The binder covered a patch of a GntR family regulatory protein from Kibdelosporangium aridum. Along one target helix, this surface ran from two aspartates across a pair of alanines to a threonine and a phenylalanine. Beside them lay a tryptophan from another helix, the loop following it, and the tail of the chain.

Target sequence: MVLPRALYERVADDLAARITFGDIPPGTWLPGERDLAREYAVSPQTVHKAVGLLFEWRLVRTVRTKGALVLSLHE

Starting sequence of the 75-residue minibinder: MSAEERLSRRVREKMVELFVRLYGSGELSEDEAFSVVYGHLEAYARSRSPERARVIRAARDEVERELVRLVAELQ

Computed backbone of the complex, before any changes:
Amino acid sequence: MVLPRALYERVADDLAARITFGDIPPGTWLPGERDLAREYAVSPQTVHKAVGLLFEWRLVRTVRTKGALVLSLHE
Amino acid sequence: MSAEERLSRRVREKMVELFVRLYGSGELSEDEAFSVVYGHLEAYARSRSPERARVIRAARDEVERELVRLVAELQ
């Protein structure tokens, strides 16, 4: 069953697919949120919310002052 | 195995791994975890050629069957 998805959820889904399928490898950093906002043509606030979902889904770990570290699904 | 079969297997494996992380950990309800998995699958399909997208979307039925079985086993 599929629920409607907000803009930030769709951005999160796209980033997560890139992580899950290896386009953004584990052990690397996500691009900065301003760079992602430009890439996706959305506000920085939208990207910030999207990265928050990646954290909740345990696809990234946030490191203050450094960014979001991409994690492996295998932990 | 054919390129299509390899892609289908990869999609199935990754979506099952993601579901286990999200639902099996207790972080998300069944409906929430299904929604996230299907969102990721669709995002991946949209990022590929039409031929690959067809294979990815066709794998959805196999993914669904596997996930339903996992939910039944976890209950």

Every structure and every effect on binding described here was computed rather than measured. The starting design could not be placed on the target with confidence, and each change was made to the best design so far.

Computed against the starting design, V11I in the binder's first helix was positive for binding. The complex now had a credible arrangement, in which I11 just grazed target F21. Isoleucine is one carbon larger than valine and may have reached the ring more easily, although so light a contact hardly explained the whole gain. V11I was carried forward.

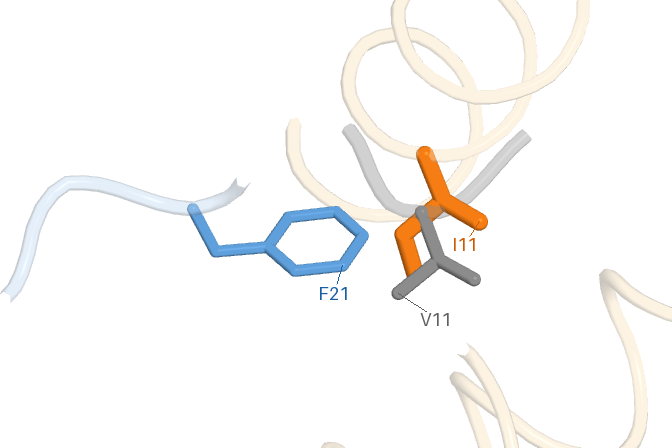
V11I beside target F21, with the old side chain in gray, the new one in orange and the target in blue. Here and below, any dashes link polar atoms that lie close in one sampled model; the discussion ignores those that don't recur across predictions.

With L18M included in the first helix, the binder was expected to fall far short of the best design so far. L18 had only brushed target L59 and L73, yet with methionine the binder had no dependable placement. The compact, branched shape of leucine may have mattered more than its light contacts suggested. L18 stayed.

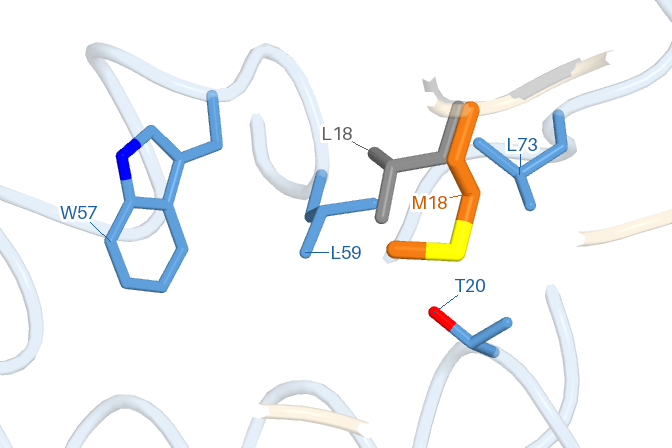
L18M laid onto the earlier design's pose, near target T20, W57, L59 and L73.

In the modelled complex, the R21W variant bound less favorably than the best design so far. From the first helix, R21 had hydrogen-bonded to the backbone of target R58, S72 and L73. Tryptophan still lay against R58 and L73, but its hydrogen bonds went to target W57 and R58. Binder I11, E17 and L18 gained packing, while binder K14, S35 and R48 lost contacts with target T20, R5 and D23, respectively. The bulky ring may have shifted the whole binder, and the change was dropped.

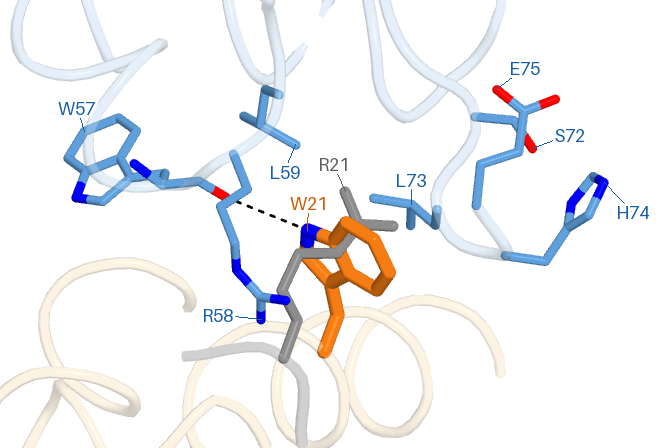
R21W among target W57, R58, L59 and S72 through E75.

G39H, in the second helix, was predicted to weaken binding greatly. G39 had sat just within reach of target D13, and histidine left the binding arrangement uncertain. Glycine has no side chain, so a plausible reading was that a ring found no room there. The glycine was retained.

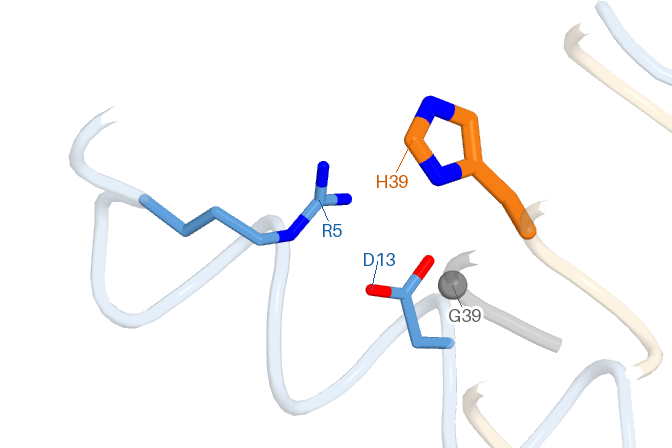
G39H with target R5 and D13.

With L18F, the predicted association deteriorated sharply. The first-helix leucine's faint contacts with target L59 and L73 gave way to a complex that could not be reliably modelled. Flexible methionine and rigid phenylalanine had now fared alike, suggesting that this position depended on shape as well as hydrophobicity. Leucine again stayed.

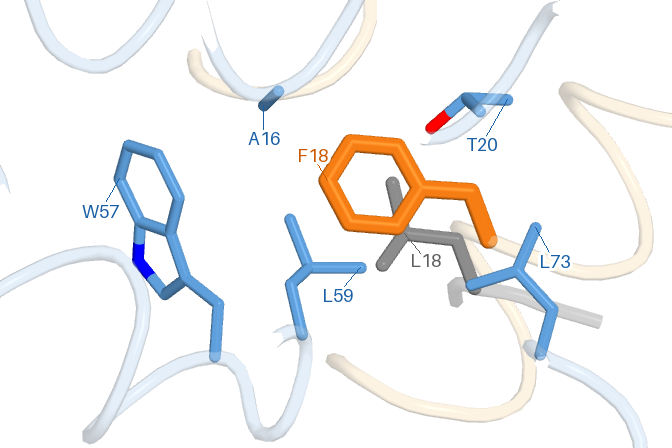
L18F near target A16, T20, W57, L59 and L73.

The binder bearing V36T, in the second helix, was predicted to perform far worse than the best design so far. V36 had rested against target W57, whereas the variant had no settled position. Threonine is nearly the same shape but replaces a methyl with a hydroxyl, so the likely cost was a polar group in a nonpolar contact. The change was discarded.

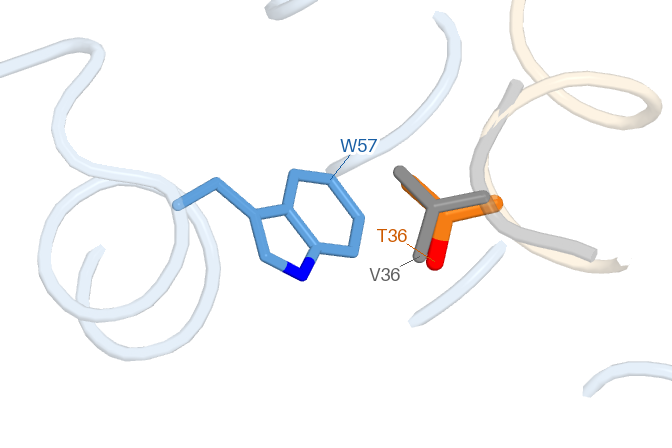
V36T beside target W57.

Computed against the best design so far, H40I in the second helix was strongly positive for binding. Histidine had contacted target A16 and W57, while isoleucine settled over A16 and A17. Binder I11 gained packing against target F21, as did binder K14 and E17 against target L73, although binder S35 lost its hydrogen bond to target R5. Alanines offer a low, nonpolar surface, which probably suited a hydrocarbon side chain better than a polar ring. H40I was carried forward with V11I.

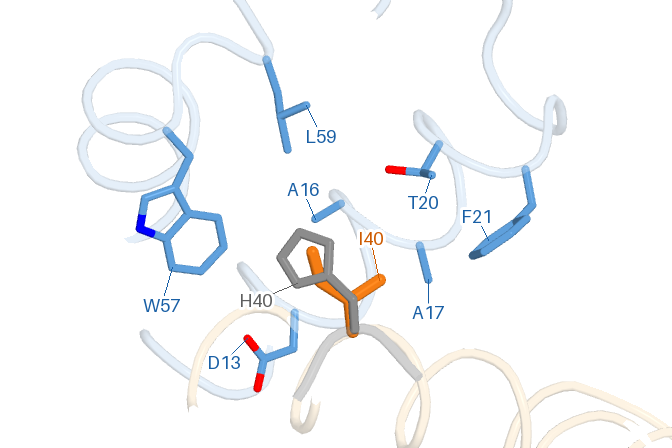
H40I with target A16, A17, W57 and their neighbors.

With L28F included in a loop, the binder was expected to track the best design so far closely. Phenylalanine turned a glancing touch on target W57 into real packing. However, binder R21 lost its hydrogen bond to the backbone of target R58, and binder R48 its salt bridge to target D23. Gain and losses may have cancelled, and the change was not kept.

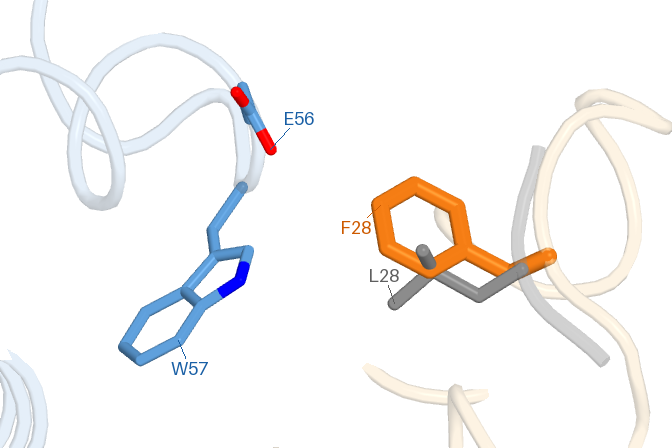
L28F beside target E56 and W57.

In the modelled complex, the A43L variant bound far less favorably than the best design so far. Both side chains reached from the second helix to target D13 and D14, but leucine put more nonpolar bulk against those charges and may have displaced the binder. Binder I11 and K14 lost packing against target F21 and L73, and binder E17 lost its hydrogen bond to the backbone of target H74. Although binder L28 gained packing against target W57, binder E27 came close to the likewise negative target E56. Alanine was retained.

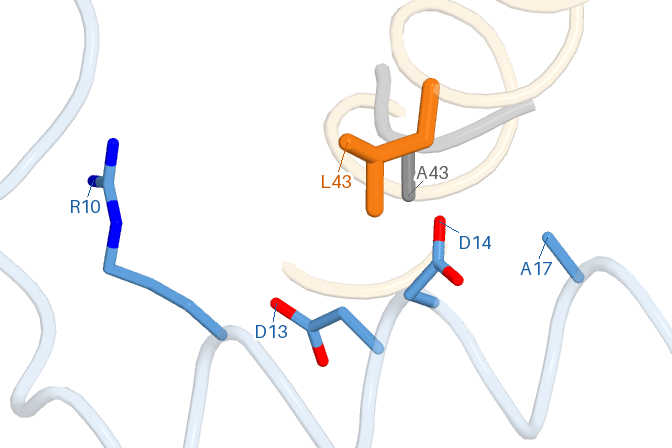
A43L with target R10, D13, D14 and A17.

Y44F, in the second helix, was predicted to leave binding about the same. Either ring lay against target F21, suggesting that the tyrosine hydroxyl contributed little. Binder E17 lost its packing and hydrogen bond with target H74 at no evident cost. Tyrosine stayed.

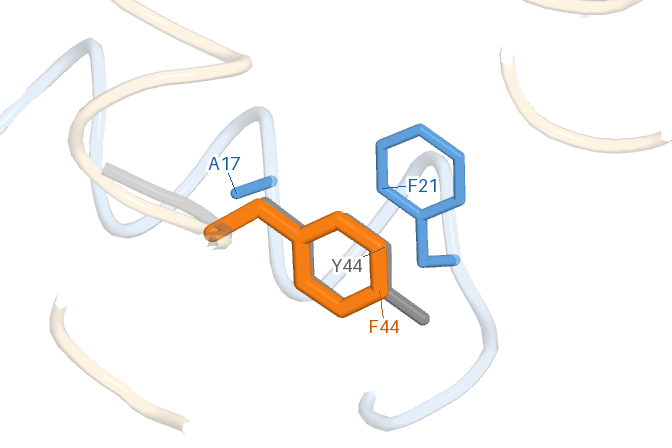
Y44F beside target A17 and F21.

With M15A in the first helix, the predicted association improved. Methionine had leaned on target T20 and F21, whereas alanine made no consistent target contact. Binder L18 now reached target T20, binder I40 reached target W57, and binder R21 hydrogen-bonded to the backbone of target E75. In exchange, binder K14 and Y38 lost packing against target L73 and V2, and binder E17 its hydrogen bond to target H74. Removing a long side chain may have let its neighbors seat better. M15A joined V11I and H40I.

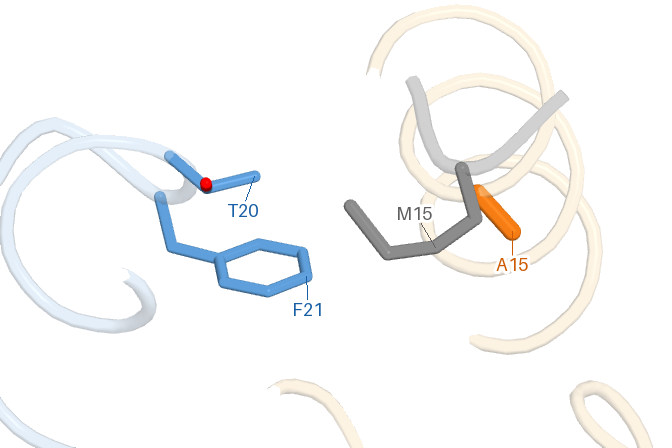
M15A beside target T20 and F21.

The binder bearing Y44L was predicted to underperform the best design so far. Second-helix Y44 by now contacted both target A17 and F21, and leucine did too, so the contacts alone did not explain the decline. A flat aromatic ring may have fitted against F21 more closely. The change was dropped.

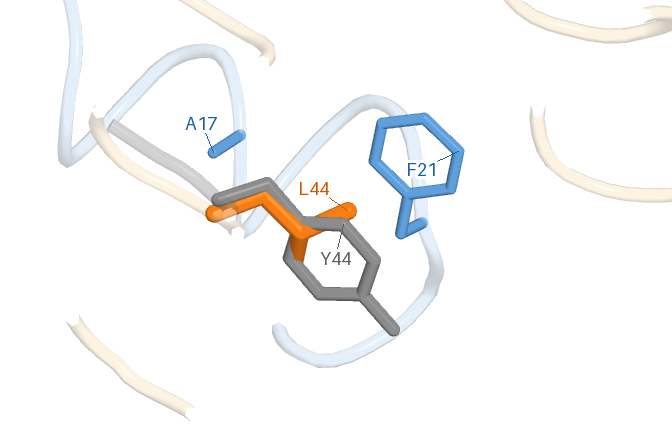
Y44L with target A17 and F21.

Computed against the best design so far, Y44E was negative for binding. Glutamate kept the contact with target F21 but lost target A17, and it brought a charge to a nonpolar patch. Of the replacements at this position, only phenylalanine had matched tyrosine, which pointed to a preference for an aromatic ring. Y44 remained.

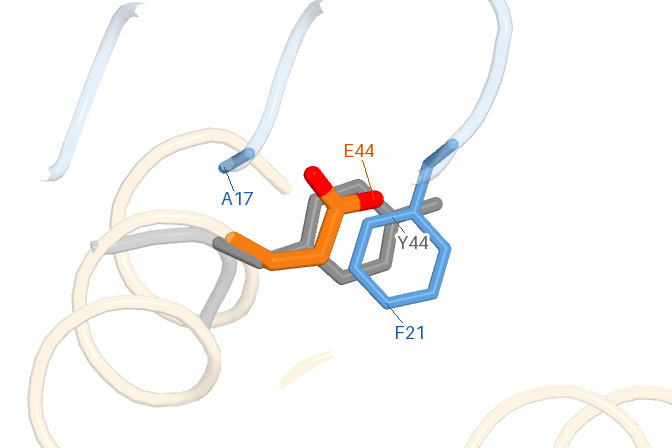
Y44E near target A17 and F21.

With L41K included in the second helix, the binder was expected to fall far below the best design so far. L41 had pressed against target F21, and with lysine no trustworthy arrangement emerged. Burying a charge among the nonpolar side chains around that ring was probably costly. Leucine was retained.

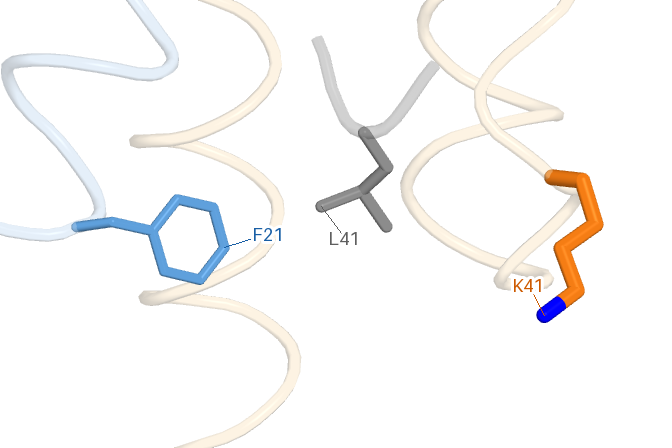
L41K laid onto the earlier design's pose, beside target F21.

In the modelled complex, the A43S variant bound about as favorably as the best design so far. Serine preserved the second helix's contact with target D13 and added a hydrogen bond to target D14, while binder R21 lost its bond to the backbone of target E75. Taken with A43L, this suggested that staying small mattered more here than adding a hydrogen bond. The change was not kept.

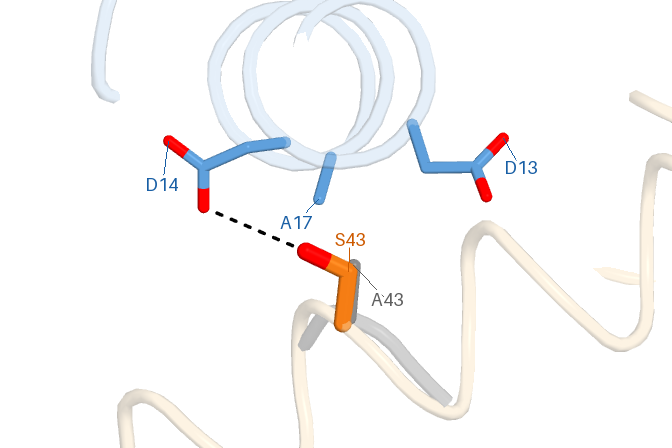
A43S with target D13, D14 and A17.

R21H, in the first helix, was predicted to leave binding essentially unchanged. Arginine had hydrogen-bonded to the backbone of target R58, S72 and E75, but it also sat near the positive charge of R58. Histidine bonded to the backbone of target W57 and R58 and kept the packing against R58 and L73. Relief from repulsion may have offset the lost bonds, without the bulk that tryptophan had brought. Arginine stayed.

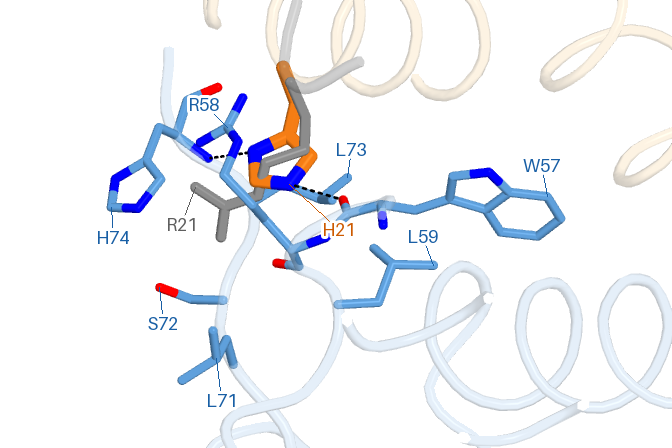
R21H among target W57, R58, L59 and L71 through H74.

The best design overall carried V11I, M15A and H40I. It was predicted to bind far better than the starting design, with a confidently modelled interface.

Final sequence: MSAEERLSRRIREKAVELFVRLYGSGELSEDEAFSVVYGILEAYARSRSPERARVIRAARDEVERELVRLVAELQ

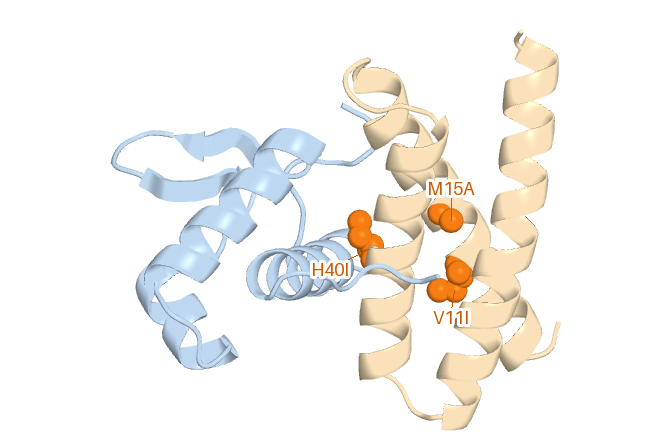
The whole final complex, with the target in pale blue, the binder in pale orange and the side chains changed by V11I, M15A and H40I as orange spheres.

The predictions favored a binder that gathered nonpolar groups around target F21, using I11, L41, the long side chain of K14 and an aromatic ring at position 44, while binder R10 hydrogen-bonded to the F21 backbone. They favored isoleucine at binder position 40 over target A16 and A17, with binder L22 and V36 joining it against target W57, and leucine at binder position 18 against target T20 and L73. Small side chains suited two binder positions: alanine at 15, and alanine or serine at 43, facing the target's aspartates. Along the target's loop and tail, binder E17 lay against L73 and H74, and either arginine or histidine at binder position 21 supplied hydrogen bonds to the target backbone. In the binder, the predictions argued against a polar group at 36, a charge at 41, loss of the ring at 44, methionine or phenylalanine at 18, and added bulk at 21, 39 or 43.